Target, a cupin from Pseudomonadota: MDNISYKVLLRTDRSWDGECYDPYPSGPPELSLLRYEIPPRAVVPWHRHFAPCVGMVVSGTLHVESRSGLWRVLEAGDALPEMVETAYRGIAGDEPVVVLVFHAGVKGMPTTIFDSP

Starting nanobody (VHH): QVQLVESGGGMVQPGGSLRLSCAASGFTIEKYDMAWVRRAPGKGPEWVSTINPENDETYYADSVKGRFTISRDNAKNTLYLQMNSLKPEDTALYYCARFPSPDDEEEEELDWYWGQGTQVTVSS

Predicted structure:
């Protein structure tokens, strides 16, 4: 196995908006890997997660925006430390976007909450 | 149209009990994962409990295990949360929620529903 290498795509203790994560929830584990397919120019509604998780753009360009007006542009190969404390939304560019989201969750705990009050 | 209406909140002293109700309409509660979620003042949503449609398996956040019990009455299409040994940190707006079933074989659309919430205040 010659020439195996790696690159750190993400190493953080905080979401992309800068807020520190709380400790992981405890309980029986339930891993999930979600594949989102987002049509061109579509909006992923305001949402947040119940525990730290990681997204990665596989293809396309995704614009993300927090409620406080912070924003980022994500291209294929970019990783995103997902938001827990506050909500964010995504807006696809001119091409379809594929995003993978990995959750190290707890059995019975949902991954995502939309339409926060 | 899907509706979830929470009730049963109020003020209680530490160590007290309350039973929250969530009346559902527009769908059959028996067929979905149903959850309670709460929001304390100035904080984001916190998952509390889930009941599974297949075998009524129940799940709880560590902070409420042993004190709270989720249940449902399928004949009344109503979800419940029995809250015992209440603490000041349980003070929050409590929401009933339906989330997409893990058994859905189609690609999941973003299909969350939740109510307006019912306030629980535990005064010390």
């Amino acid at each position: 196995m010659d020439n195996i290498s790696y690159k750190v795509l993400l190493r953080t203790d905080r979401s992309w908006d800068g807020e520190c994560y709380d400790p992981y929830p405890s309980g029986p584990p339930e891993l999930s890997l979600l594949r989102y397919e987002i049509p061109p120019r579509a909006v992923v509604p305001w949402h947040r997660h119940f525990a730290p998780c990681v997204g990665m753009v596989v293809s396309g360009t995704l614009h993300v925006e927090s409620r406080s007006g912070l924003w980022r542009v994500l291209e294929a190969g970019d990783a995103l430390p997902e938001m827990v404390e506050t909500a964010y939304r995504g807006i696809a560019g001119d091409e379809p976007v594929v995003v993978l989201v990995f959750h190290a969750g707890v059995k019975g705990m949902p991954t995502t909450i939309f339409d926060s009050p | 149209q899907v509706q979830l209406v929470e009730s049963g909140g109020g003020m209680v002293q530490p160590g007290g009990s309350l039973r929250l109700s969530c009346a559902a309409s527009g769908f059959t509660i028996e067929k979905y994962d149903m959850a309670w979620v709460r929001r304390a003042p100035g904080k984001g949503p916190e998952w509390v409990s889930t009941i599974n449609p297949e075998n009524d398996e129940t799940y709880y956040a560590d902070s409420v295990k042993g004190r709270f019990t989720i249940s449902r009455d399928n004949a009344k299409n109503t979800l419940y949360l029995q809250m015992n040994s209440l603490k000041p940190e349980d003070t929050a707006l409590y929401y009933c929620a339906r989330f997409p079933s893990p058994d859905d074989e189609e690609e999941e659309e973003l299909d969350w529903y939740w109510g307006q919430g019912t306030q629980v205040t535990v005064s010390s």

The site centres on target Lys107 to Phe114, a loop running into a strand, together with target Phe50. The binder meets the loop with CDR2 and the loop and strand with CDR3, while its framework residues Val37 and Trp47 cover target Phe50. Numbering is sequential along each chain and follows no antibody scheme; residues belong to the binder unless marked as the target's.

All structures and binding effects here are computed, not measured, and may be mistaken. Each variant is made from and compared with the reference, the best design so far.

## Variant 1

The pair p.Thr50Gln and p.Leu110Tyr scores far below the reference. Thr50 in CDR2 hydrogen-bonds to the backbone of target Gly108, and Leu110 in CDR3 rests on target Pro45 and Phe114. The larger replacements may crowd the interface, but the variant cannot be placed reliably enough to tell.

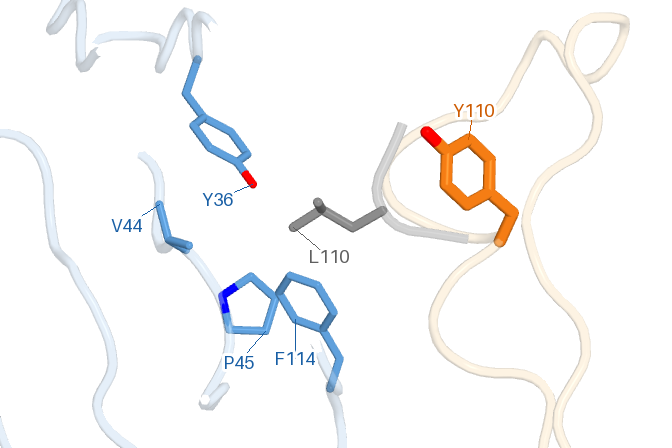
Edit p.Leu110Tyr, overlaid on the reference pose near target Pro45 and Phe114, with the old side chain gray, the new one orange and target residues blue. The close-ups each come from a single predicted structure, whose polar contacts are dashed; only those that persist from model to model count as bonds in the text.

## Variant 2

Together, p.Tyr59Glu and p.Trp112Thr are predicted to be very harmful. Tyr59 in CDR2 lies against target Lys107 and Gly108. Trp112 in CDR3 covers target Pro110 and Phe114 and hydrogen-bonds to the backbone of target Thr112. No dependable pose remains, perhaps because two broad aromatic surfaces disappear at once.

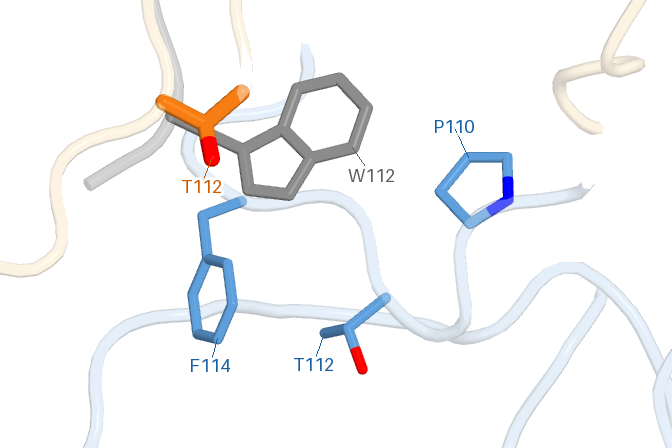
Edit p.Trp112Thr, overlaid on the reference pose beside target Pro110, Thr112 and Phe114.

## Variant 3

With p.Thr50Ala and p.Phe99Asn, the design scores far below the reference. Alanine lacks a hydroxyl to offer target Gly108, and asparagine puts a polar amide where Phe99 in CDR3 meets the nonpolar ring of target Pro110. Either could matter; the new arrangement is uncertain.

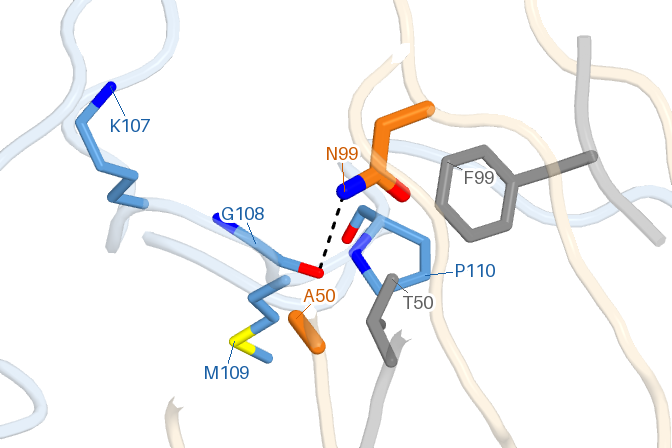
Edits p.Thr50Ala and p.Phe99Asn beside target Lys107 to Pro110.

## Variant 4

Combining p.Phe99Ser with p.Trp112Tyr is predicted to be harmful. Ser99 loses the contact with target Pro110, and the binder shifts. Tyr112 now lies along target Lys107 to Pro110, hydrogen-bonding to target Glu30 and the backbone of target Gly108, while both it and Leu110 leave target Phe114. The new bonds apparently do not repay the lost nonpolar packing.

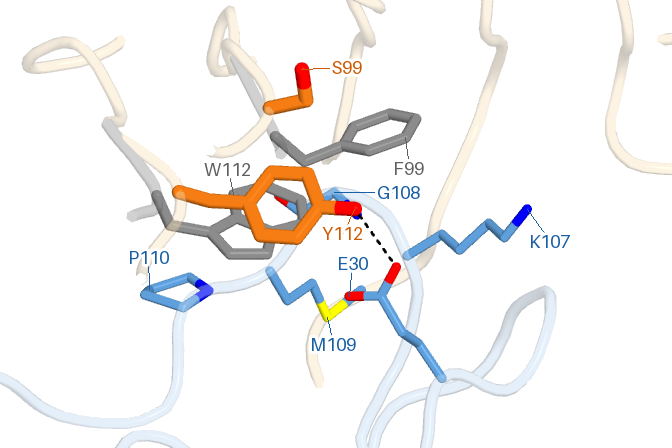
Edits p.Trp112Tyr and p.Phe99Ser near target Glu30 and Lys107 to Pro110, with the old binder overlaid on the new pose.

## Variant 5

The edits p.Leu110Ile and p.Trp112Leu are predicted to be harmless, leaving the reference in place. Ile110 keeps target Phe114 but loses target Pro45, and Leu112 trades the tryptophan's contacts for target Ile113. The indole and the hydrogen bond to target Thr112 thus seem dispensable when other packing replaces them.

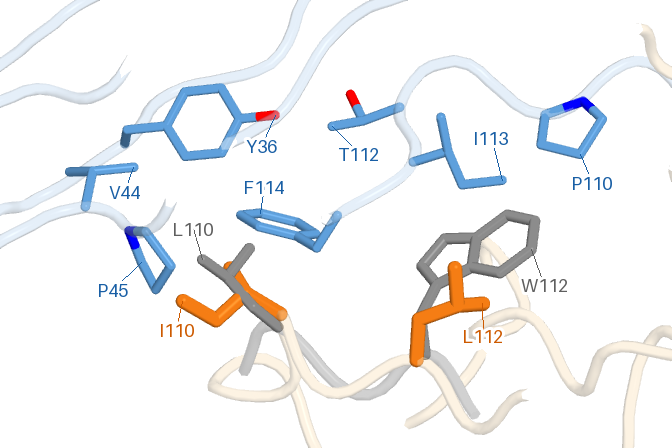
Edits p.Trp112Leu and p.Leu110Ile near target Pro45, Ile113 and Phe114.

## Variant 6

A design carrying p.Tyr59Arg and p.Phe99Leu scores far below the reference. Its position on the target is unresolved. Arginine brings positive charge near target Lys107 and may be repelled, although the smaller side chain facing target Pro110 could also contribute.

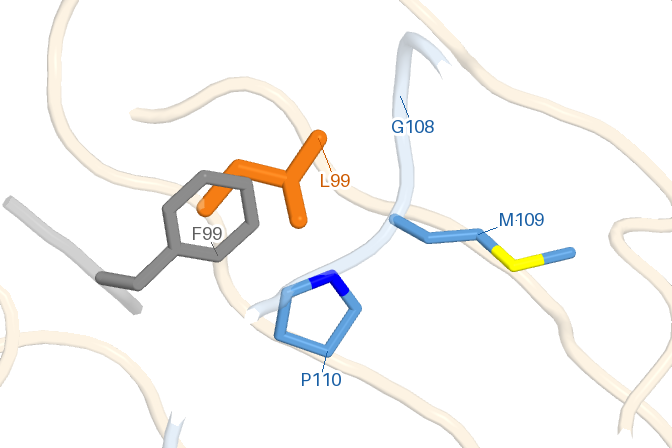
Edit p.Phe99Leu beside target Gly108, Met109 and Pro110.

## Variant 7

Pairing p.Tyr59Lys with p.Glu107Arg is predicted to be very harmful. No reliable pose emerges. Glu107 in CDR3 has no stable target contact to lose, so suspicion falls on removing the tyrosine from target Lys107 and Gly108, though the added positive charge may matter too.

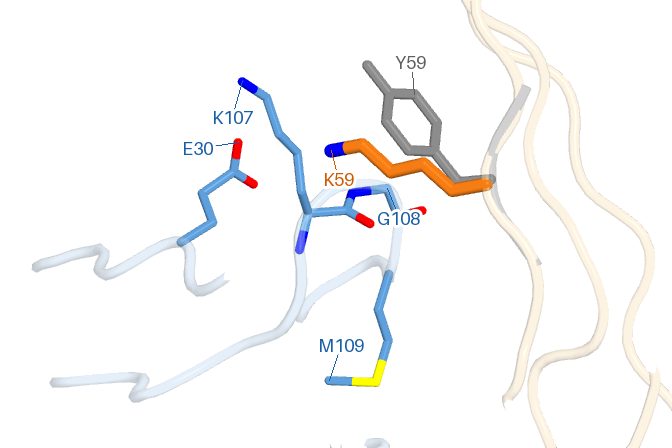
Edit p.Tyr59Lys, overlaid on the reference pose near target Glu30, Lys107 and Gly108.

## Variant 8

The set p.Tyr59Glu, p.Glu107Asn, p.Leu110Met and p.Trp112Asp scores far below the reference. Carboxylates replace the rings lying on the target loop and target Phe114, and burying such charges is generally costly. With four edits and no trustworthy pose, the cause remains open.

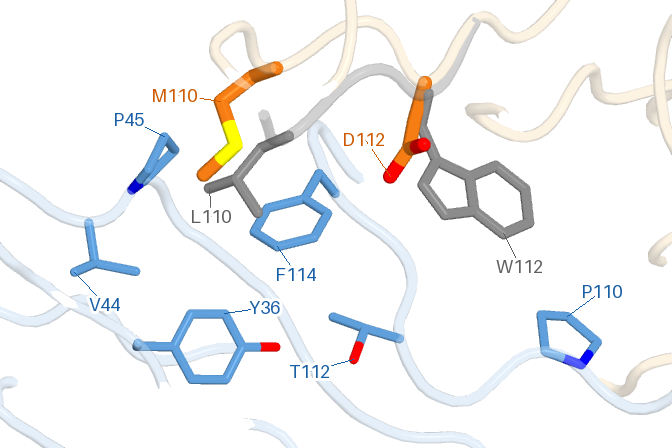
Edits p.Trp112Asp and p.Leu110Met, overlaid on the reference pose near target Pro45, Pro110 and Phe114.

## Variant 9

With p.Leu110Ile and p.Trp112His, the design scores about level with the reference and is not retained. Ile110 exchanges target Pro45 for target Tyr36 and Val44 while keeping target Phe114. His112 lies on target Ile113 and Phe114, and framework Arg39 gains a hydrogen bond to the backbone of target Asp115. These gains may simply offset the tryptophan's lost contacts.

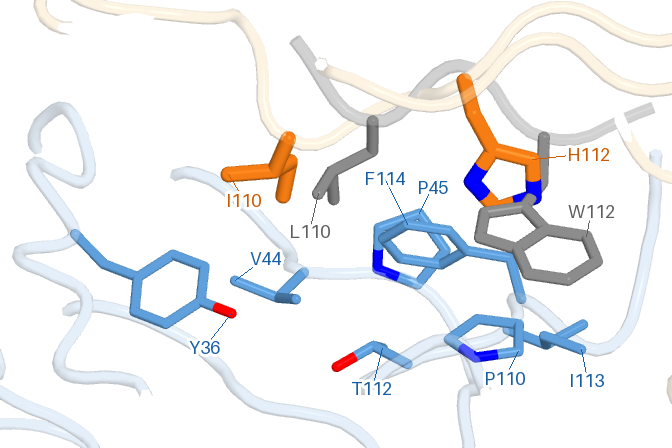
Edits p.Trp112His and p.Leu110Ile near target Tyr36, Val44, Ile113 and Phe114.

## Variant 10

The CDR3 pair p.Asp111Lys and p.Trp112Ile scores above the reference and is carried forward. Ile112 gives up target Pro110 and Thr112 to sit on target Ile113 and Phe114, and Phe99 now also reaches target Phe50. Lys111 only grazes target Asp115, where Asp111 has no stable contact. Better nonpolar fit and a more complementary charge are both plausible causes.

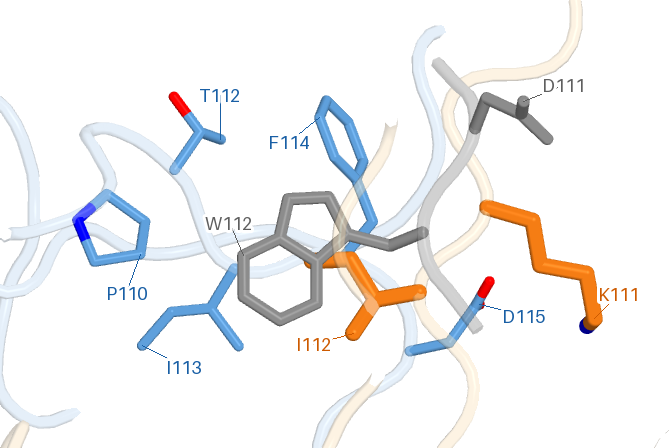
Edits p.Trp112Ile and p.Asp111Lys near target Ile113, Phe114 and Asp115.

## Variant 11

Introducing p.Phe99Val and p.Lys111Asp is predicted to be very harmful. The binder no longer has a well-defined placement. Valine may be too short to reach target Phe50 and Pro110, and aspartate restores a negative charge near target Asp115.

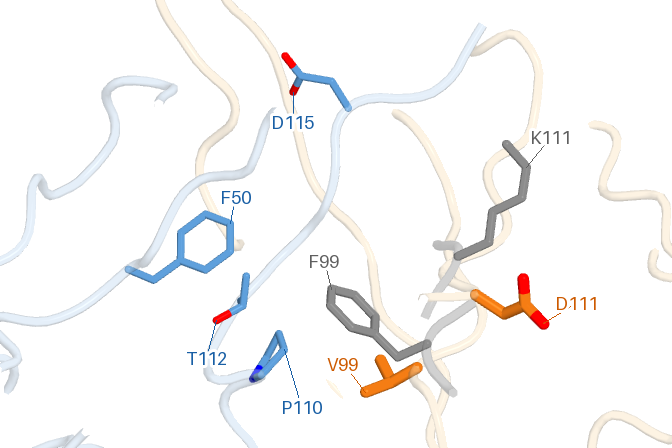
Edits p.Phe99Val and p.Lys111Asp near target Phe50, Pro110 and Asp115.

## Variant 12

Jointly, p.Asp33Trp, p.Asp56Ser, p.Glu105Gly and p.Glu107Ile are predicted to be helpful, and all enter the reference. Only Ile107 gains contacts, against target Tyr36 and Pro45. Positions 33 (CDR1), 56 (CDR2) and 105 (CDR3) make no lasting contact before or after. The benefit could come from the new nonpolar packing, the removal of four negative charges or altered loop shape.

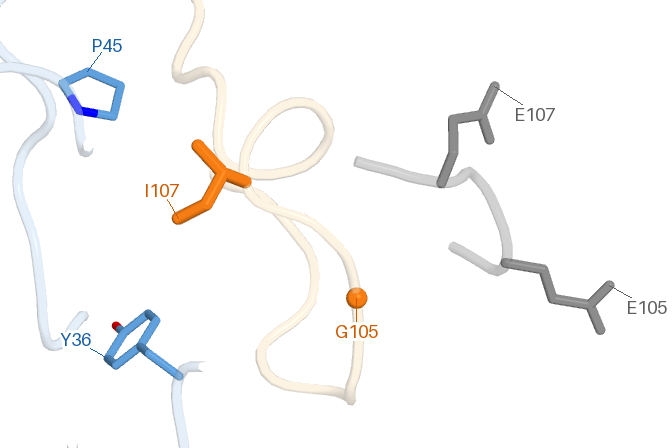
Edits p.Glu107Ile and p.Glu105Gly with target Tyr36 and Pro45, the old binder overlaid on the new pose.

## Variant 13

The combination of p.Leu110Ile and p.Ile112Phe scores below the reference. Ile110 adds target Tyr36, Phe112 adds target Phe114, and Phe99 gains target Ile113. However, the binder shifts: Val37 and Trp47 leave target Phe50, and Trp47 also loses target Val106. Extra CDR3 contact seems to come at the expense of framework packing.

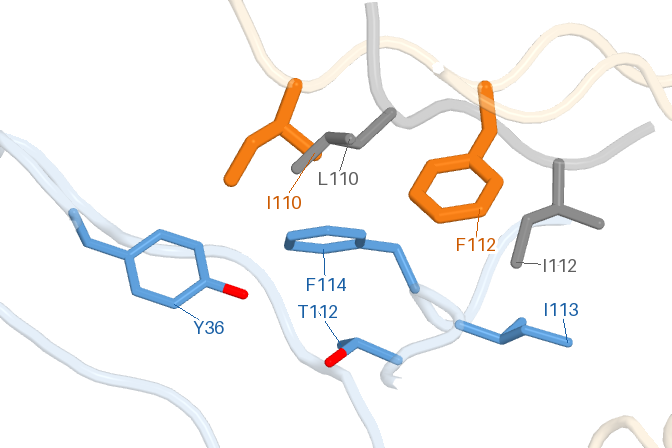
Edits p.Ile112Phe and p.Leu110Ile near target Tyr36, Ile113 and Phe114.

## Variant 14

A design with p.Phe99Leu and p.Pro102Glu scores above the reference and replaces it. Leu99 keeps target Pro110 but loses target Phe50. Glu102 in CDR3, replacing a proline with no stable contact, sits near the like charge of target Glu30. These contacts do not explain the gain. Leucine's acceptability here does suggest that p.Tyr59Arg is the larger problem in variant 6, although the backgrounds differ.

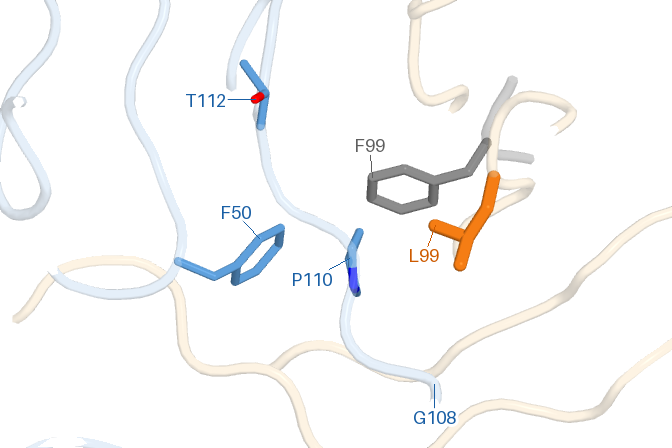
Edit p.Phe99Leu near target Phe50 and Pro110.

## Variant 15

The edits p.Tyr59His and p.Lys111Val are predicted to be very harmful. His59 retains target Lys107 and Gly108 and adds a hydrogen bond to the former's backbone. Val111 brushes target Phe114 to Pro117, whereas Lys111 has no persistent contact in this reference. The contacts offer no clear cause; the smaller ring or the lost positive charge may be responsible.

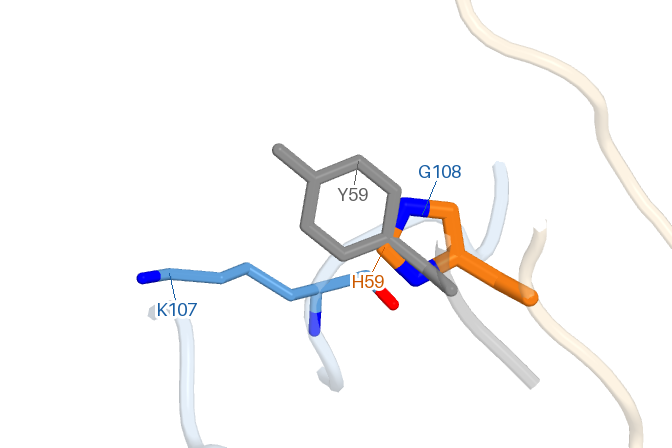
Edit p.Tyr59His beside target Lys107 and Gly108.

## Variant 16

With p.Ile107Val and p.Lys111Asp, the design scores far below the reference. Ile107 now rests on target Phe114, a contact the shorter valine loses, and Asp111 makes no stable contact. Val37 and Trp47 again leave target Phe50. Framework Asp62 and Lys65 gain hydrogen bonds to the backbone of target Ser26, and Arg39 moves away from the like charge of target Arg48, but these changes apparently cannot compensate.

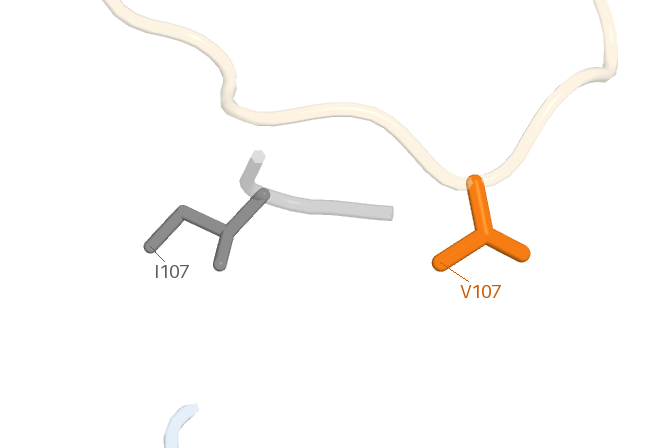
Edit p.Ile107Val, with the old binder overlaid on the new pose and no target residue near enough to draw.

## Final design

Variant 14 is the best overall and scores far above the start. It carries p.Asp33Trp, p.Asp56Ser, p.Phe99Leu, p.Pro102Glu, p.Glu105Gly, p.Glu107Ile, p.Asp111Lys and p.Trp112Ile, and its interface is predicted with confidence.

Final sequence: QVQLVESGGGMVQPGGSLRLSCAASGFTIEKYWMAWVRRAPGKGPEWVSTINPENSETYYADSVKGRFTISRDNAKNTLYLQMNSLKPEDTALYYCARLPSEDDGEIEELKIYWGQGTQVTVSS

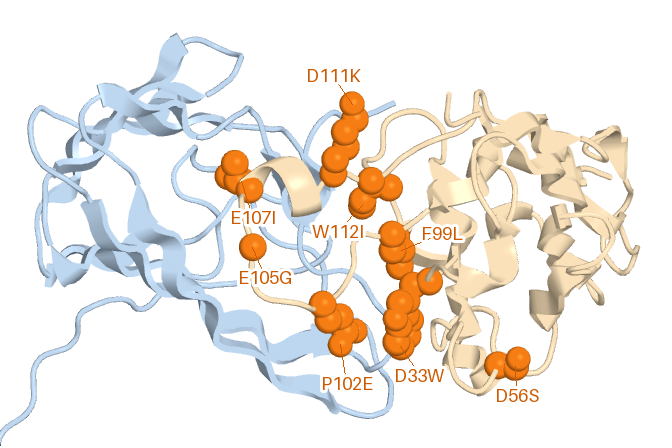
The final complex, with the target pale blue, the binder pale orange and side chains that differ from the start as orange spheres.

## What the target favors

The predictions favor a largely nonpolar interface with hydrogen bonds to the backbone of target Gly108, supplied by Trp47 and Thr50. Tyr59 lies against the same loop. Every variant replacing Thr50 or Tyr59 scores far below its reference, though neither is ever edited alone. Val37 and Trp47 cover target Phe50, and framework Pro45 and Trp114 meet target Ile113.

In CDR3, the predictions favor medium-sized aliphatic side chains: Leu99 on target Pro110, Ile107 and Leu110 on target Phe114, and Ile112 on target Ile113. Lys111 appears worth keeping despite its minimal contact, since every variant removing it does much worse.

The predictions disfavor designs with small or polar residues at binder position 99, charged residues at 59, or new contacts gained at the cost of packing on target Phe50. All these preferences are inferred from combined edits.